The nanobody covers a helix and a neighboring strand on its target, an SCP2 domain-containing protein from the Terrabacteria group. Its CDR2 pairs with the strand, backbone to backbone, and reaches across to the helix with its side chains.

Target: MLGGLIEANVRARPEKERDFEVLVARVGIFVTDIHEGVTLDFKGGRLVVHNGLRQRRTLTIRADAETVMSLSNLKIGLLGLPVYYDSVGRGVAGKLLRGKLKIDGLLPNVITLNMVTRIFSVQ

Starting nanobody: QVQLVESGGGLVQAGGSLRLACIASGRTSSLSLVAWFRQAPGKEREFVAAISMRVNVEYYGESVKGRFTISRDNAKNTVYLQMNRLKPEDTAVYFCAANEDSDAVTDNPESYDFWGQGTQVTVSS

The two are predicted to dock like this:
């Protein structure tokens, strides 16, 4: 499911393809309401998707399915940064503040997180 | 229409390796995902691995734990499953499957329209 979204985005948009070509990170996503995890191992132009959470992750995103869907709908603004001031972006920010969205490794990996967000967004 | 034929199965001792091949024929340019599933006696079909035919993305089931590698050779219309450090619990019939729709659920057998006949892998202790 999440891998297929990334495939479609990379195929559809040259700017996302360029992000895919340079991103090197191991990103875990744990969907809390269905109790399932996935590990996205970005290898600079290649992606390996593992069912379950694998060790040694750069980032780990923990959220319910609705919140994961909201992340995929974030708009990408000027300079390639996600938009947090529209309704979708404020919703995501609010969920982070309320603890409904948890991101381990956020502070040391802000640039990586933004790049992952750009690849993940359908916008 | 797409036809899939598996090869490379057999008997191997624990700790050994096998390389399975899935050879696709017919309208192969329309394929989106090619996957391996396996089924042990008395168990449900289990997702092993899949590879995108369109983007450089590989998918692995939870039980693989880095022991198996999927790859493709587009020139030969072939997808390989390299299985290393084999264990008796890997004993199963291994099936190649394919679909044309990238929106499908990768680890759900119902997401695949084309299936091979399967190849037996037996790992002795």
């Amino acid at each position: 499911m999440l891998g297929g979204l990334i495939e479609a985005n990379v195929r559809a948009r040259p700017e996302k393809e360029r992000d895919f070509e340079v991103l090197v990170a191991r990103v875990g996503i744990f969907v809390t309401d269905i109790h399932e995890g996935v590990t996205l191992d970005f290898k600079g132009g290649r992606l390996v998707v593992h069912n379950g959470l694998r060790q040694r992750r750069t980032l780990t995103i923990r959220a319910d399915a609705e919140t994961v869907m909201s992340l995929s709908n974030l708009k990408i603004g000027l300079l390639g940064l996600p938009v947090y001031y529209d309704s979708v972006g404020r919703g995501v920010a609010g969920k982070l503040l309320r603890g409904k969205l948890k991101i381990d490794g956020l502070l040391p990996n802000v640039i990586t997180l933004n790049m992952v967000t750009r690849i993940f967004s359908v916008q | 229409q797409v036809q899939l034929v598996e090869s490379g199965g057999g008997l191997v001792q624990a700790g050994g390796s096998l390389r399975l091949a899935c050879i696709a024929s017919g309208r192969t340019s329309s394929l989106s995902l090619v996957a391996w599933f396996r089924q042990a006696p008395g168990k449900e079909r289990e997702f092993v691995a899949a590879i995108s035919m369109r983007v450089n993305v590989e998918y692995y089931g939870e039980s693989v734990k880095g022991r198996f590698t999927i790859s493709r050779d587009n020139a030969k219309n072939t997808v390989y499953l390299q299985m290393n450090r084999l264990k008796p619990e890997d004993t199963a019939v291994y099936f190649c499957a394919a679909n044309e729709d990238s929106d499908a659920v990768t680890d759900n057998p119902e997401s695949y329209d084309f299936w091979g006949q399967g190849t037996q892998v037996t790992v002795s202790s």

The target's helix offers small G3 and G4, acidic E7 and basic R11, while its strand runs from L47 to N51, just after R46. All structures and binding effects here are computed, not measured at the bench. Numbering is sequential along each chain, and each variant is compared with its parent, the best design so far.

## Variant 1: CDR3

Does D103Y/V105A weaken or strengthen binding?

Prediction: It strengthens binding, and both edits carry forward. The contacts don't explain why. Position 103 has no stable partner either way, alanine gives up valine's contact with target M1, and binder Y59 loses a hydrogen bond to target G4.

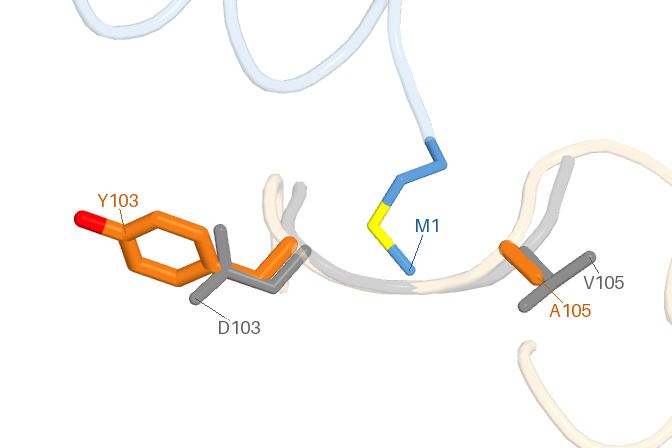
D103Y/V105A and target M1, with old side chains gray, new ones orange and target residues blue. Dashes in these pictures mark polar contacts in a single prediction; the description keeps to bonds found in a majority of the models.

## Variant 2: All three loops

Is L33K/Y59L/D107N a help, a hindrance or neither?

Prediction: A major hindrance, with no reliable pose. In the parent, L33 and D107 only graze the target, whereas Y59 hydrogen-bonds to target E7 and the G3 backbone. Leucine's side chain can do neither, making it a likely culprit.

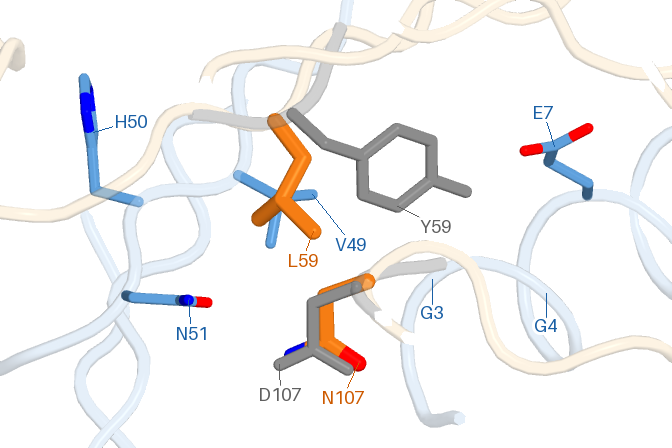
Y59L/D107N overlaid on the parent's pose, near target G3, E7 and N51.

## Variant 3: CDR2

Will the target be bound less tightly after R54E/Y59H?

Prediction: Yes, far less tightly. Replacing binder R54 with an acid ought to suit target R11, yet no convincing complex emerges. Histidine may be too short to reproduce tyrosine's hydrogen bonds.

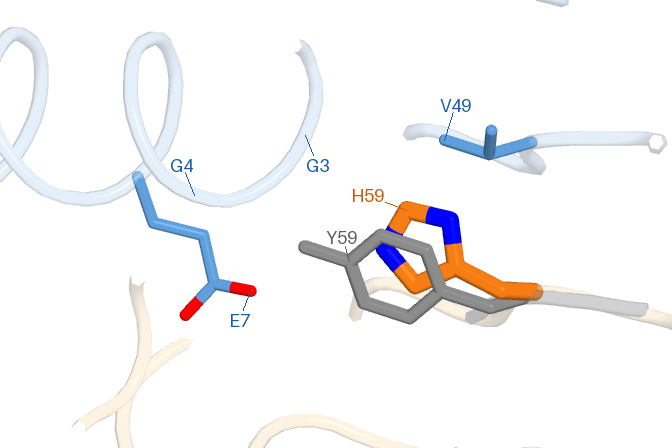
Y59H overlaid on the parent's pose, near target G3, E7 and V49.

## Variant 4: Facing the helix

Does L33H/R54P/S102V loosen or tighten binding?

Prediction: It tightens binding, giving a new parent. Binder H33 hydrogen-bonds to target E7, and binder V102 rests against that same glutamate. Proline keeps the contact with target R11 while removing a like charge. Together these may outweigh the hydrogen bonds lost by binder S52 and N56.

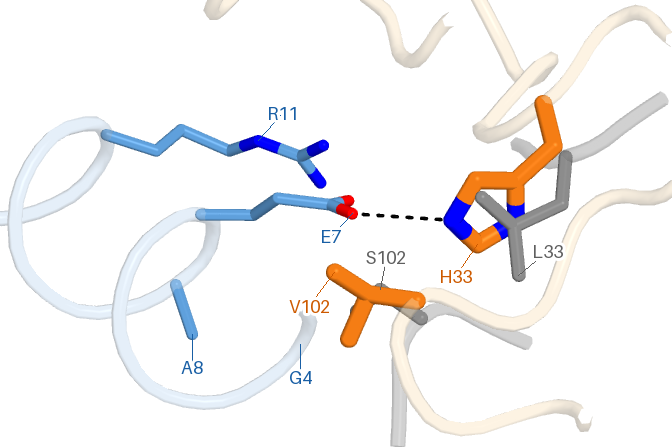
L33H/S102V near target G4, E7 and R11.

## Variant 5: Three rings

What is the verdict on S52Y/E58Y/V102H?

Prediction: A severe hindrance, leaving the pose uncertain. Binder S52 and V102 sit against target E7, where rings may not fit, and tyrosine cannot replace binder E58's salt bridge to target R46.

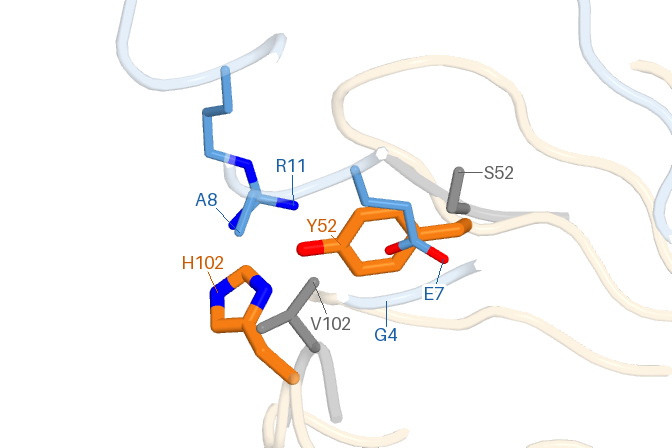
S52Y/V102H overlaid on the parent's pose, near target G4, E7 and R11.

## Variant 6: Two trims

Is the target held less tightly after V55A/Y103F?

Prediction: Yes, much less tightly. Valine touches target V10, R11 and F20, but alanine reaches only V10. Phenylalanine keeps tyrosine's contact with target G4, so lost packing at binder position 55 is the likelier cause.

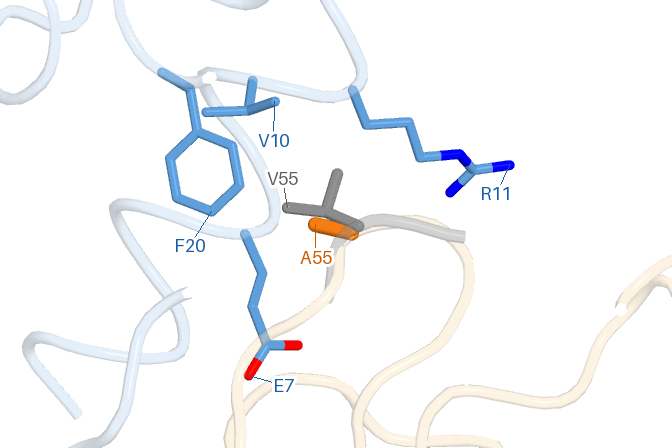
V55A near target V10, R11 and F20.

## Variant 7: CDR1 and CDR2

Does S32W/N56E weaken or strengthen binding?

Prediction: Neither; it's about steady, and the parent stays. Tryptophan adds a hydrogen bond to target E7 and packing against E7 and R11, while glutamate preserves asparagine's contacts with target R46 and L47. The extra contacts bring no clear net gain.

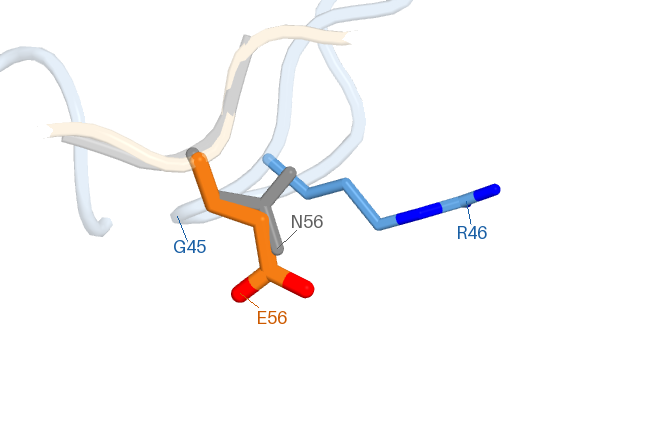
N56E beside target G45 and R46.

## Variant 8: Tyrosines to charges

Does Y59R/Y103E help, hinder or do neither?

Prediction: It hinders greatly, and no dependable pose is found. The parent's Y59 hydrogen-bonds to target E7 and leans on V49, while binder Y103 covers target G4. Flexible, charged side chains probably substitute poorly for those flat rings.

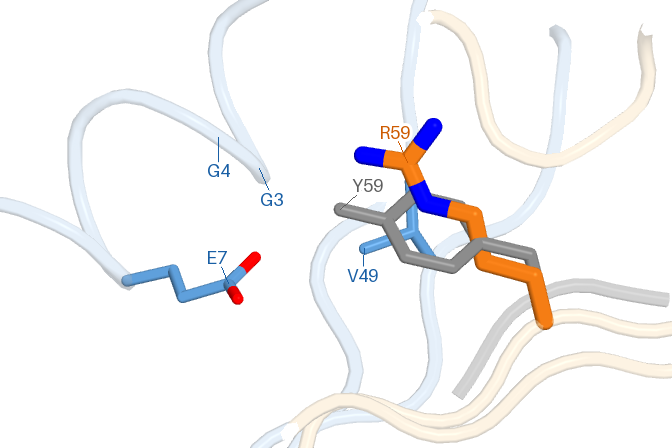
Y59R near target G3, E7 and V49.

## Variant 9: Adjacent positions

Will binding be looser after E58Y/Y59L?

Prediction: Yes, far looser, with no trustworthy placement. The edits remove both the acid that pairs with target R46 and the hydroxyl that bonds to target E7. Either loss could be responsible.

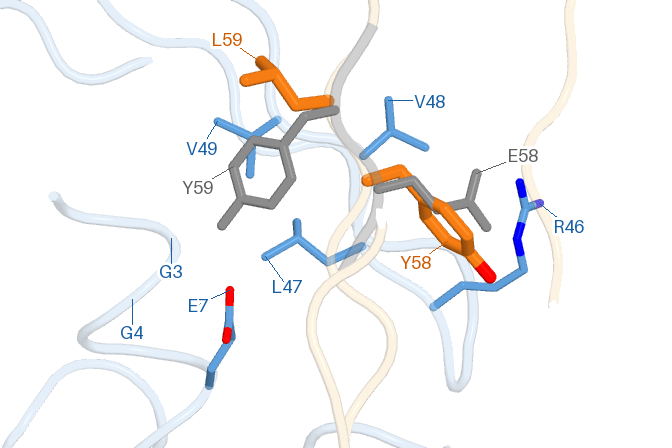
E58Y/Y59L overlaid on the parent's pose, near target E7, R46 and V49.

## Variant 10: Aromatics in CDR2

Does V55H/E58F make binding weaker or stronger?

Prediction: Much weaker. Phenylalanine keeps the backbone pairing and lies against target R46 and V48, but the salt bridge is gone. Histidine loses valine's contact with target F20. Strand pairing alone seems insufficient.

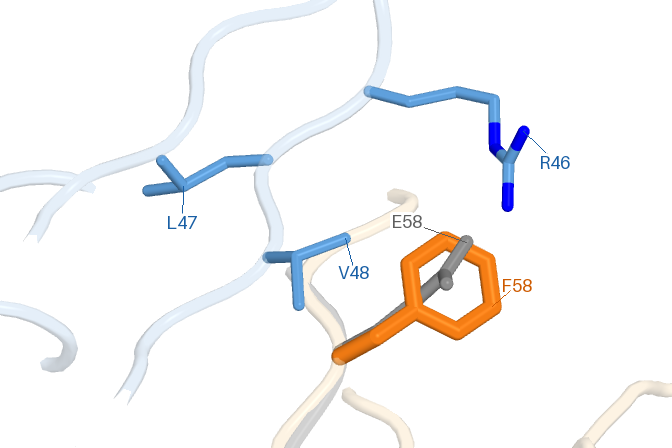
E58F beside target R46, L47 and V48.

## Variant 11: Positions 33 and 55

Is H33N/V55M a help or a hindrance?

Prediction: A large hindrance. Asparagine loses histidine's hydrogen bond to target E7. Methionine still reaches target V10 and F20, but its length may shift CDR2: binder N56 lets go of target R46 and L47, and binder Y59 loses its bond to target E7.

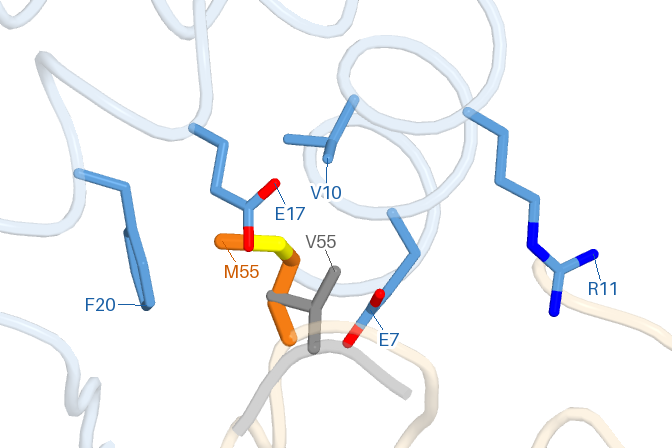
V55M near target E7, V10 and F20.

## Variant 12: CDR2 and CDR3

Will the target be bound less tightly after S52M/E58P/Y103N?

Prediction: Yes, far less, and the pose is unresolved. Proline lacks both the charge that attracts target R46 and the backbone NH used in strand pairing. The other edits may also disturb packing against target E7 and G4.

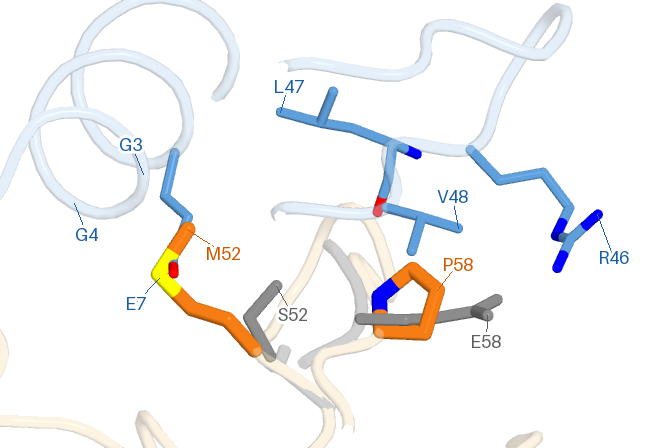
S52M/E58P overlaid on the parent's pose, near target E7, R46 and L47.

## Variant 13: Along CDR2

Does S52T/V57I/Y59K weaken or strengthen binding?

Prediction: It weakens binding sharply. Threonine and isoleucine keep their predecessors' contacts, so suspicion falls on lysine, which trades target E7 and V49 for a hydrogen bond to N51. Binder V55 also loses touch with target R11.

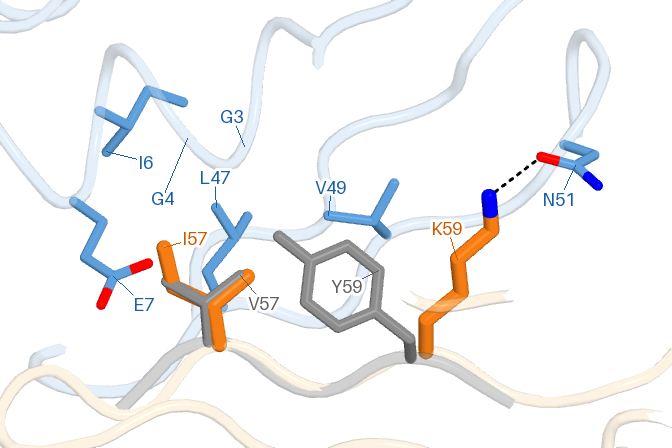
V57I/Y59K near target E7, L47, V49 and N51.

## Variant 14: Smaller side chains

What is the verdict on P54G/V102A?

Prediction: A hindrance. Glycine drops proline's contact with target R11, and alanine drops valine's with target E7, suggesting that reaching the helix takes some bulk. Binder E62 and K65 also lose polar links to target R54 and H50.

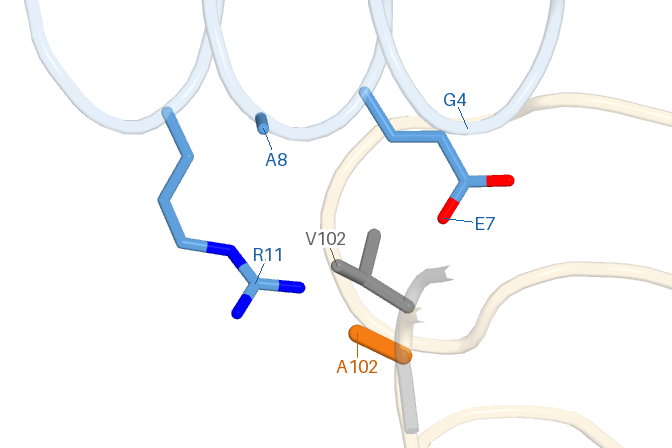
V102A near target G4, E7 and A8.

## Variant 15: Positions 54 and 56

Is the target held less tightly after P54H/N56R?

Prediction: No, more tightly, and this becomes the parent. Histidine keeps the contact with target R11, and arginine keeps the backbone pairing with target L47 despite the like charge of nearby R46. The gain may be indirect, since binder H33, S52 and V55 each add an interaction with target E7.

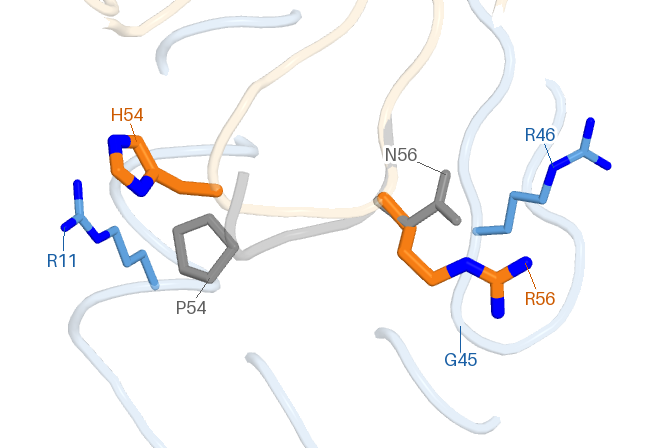
P54H/N56R near target R11, G45 and R46.

## Variant 16: Similar side chains

Does V55I/R56K weaken or strengthen binding?

Prediction: Neither, really, so the parent stays. Isoleucine adds a contact with target V10, and lysine holds on to target R46 and L47. Binder Y103 leaves target G4, perhaps offsetting any gain.

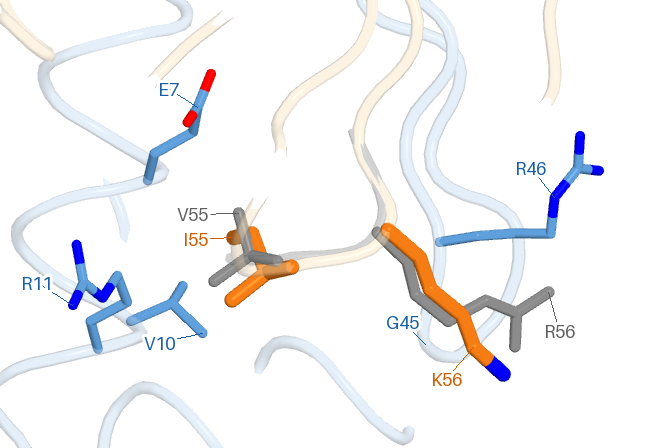
V55I/R56K near target V10, R11 and R46.

## Variant 17: Two leucines

Is V55L/D107L a help, a hindrance or neither?

Prediction: Neither, and the edits are not kept. Binder L55 adds packing against target V10, while binder L107 replaces a hydrogen bond to target N51 with simple contact. Binder Y103 again parts from target G4.

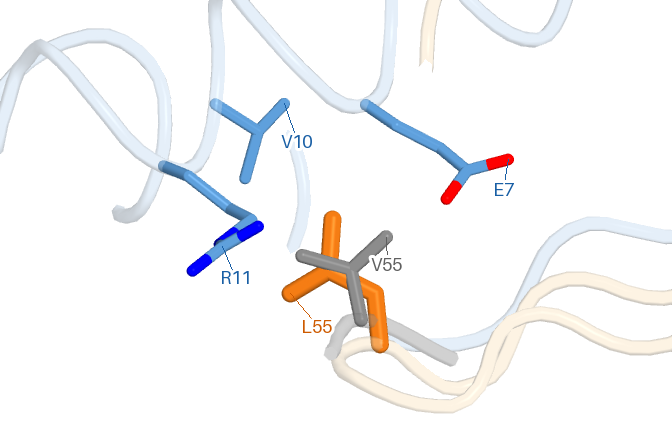
V55L near target E7, V10 and R11.

## What this target wants

The best design carries L33H/R54H/N56R/S102V/D103Y/V105A. It is predicted to bind far better than the start, with a confidently modelled interface.

Final nanobody: QVQLVESGGGLVQAGGSLRLACIASGRTSSLSHVAWFRQAPGKEREFVAAISMHVRVEYYGESVKGRFTISRDNAKNTVYLQMNRLKPEDTAVYFCAANEDVYAATDNPESYDFWGQGTQVTVSS

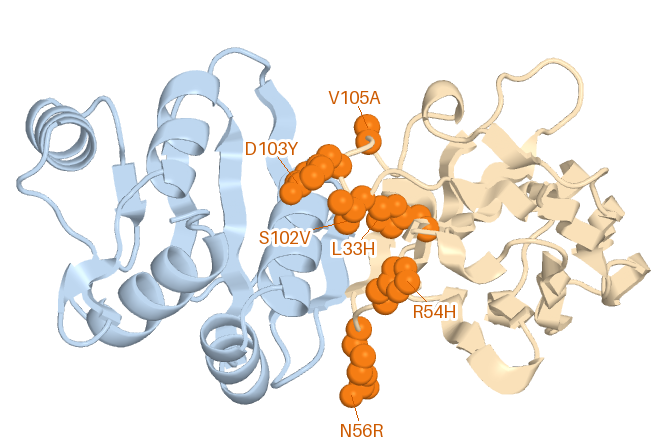
The final complex, with the target pale blue, the binder pale orange and changed side chains as orange spheres.

The predictions favor a binder whose residues 56, 58 and 60 pair with the target's strand, with glutamate at 58 for target R46 and tyrosine at 59 to span target G3, E7 and V49. Every variant replacing E58 or Y59 fares far worse, although none changes either alone.

Around target E7, they favor hydrogen-bond donors (binder H33 and a small S52) beside compact hydrophobic groups (binder V57 and V102). Binder Y103 lays its ring over target G4, L5 and A8, and proline or histidine at binder position 54 suits target R11.

Binder position 55 appears to want valine, isoleucine or leucine, while 56, which pairs through its backbone, tolerates either charge. The predictions argue against bulk at binder position 52, against alanine, histidine or methionine at 55, and against shrinking 54 and 102 together, though each warning rests on combined edits.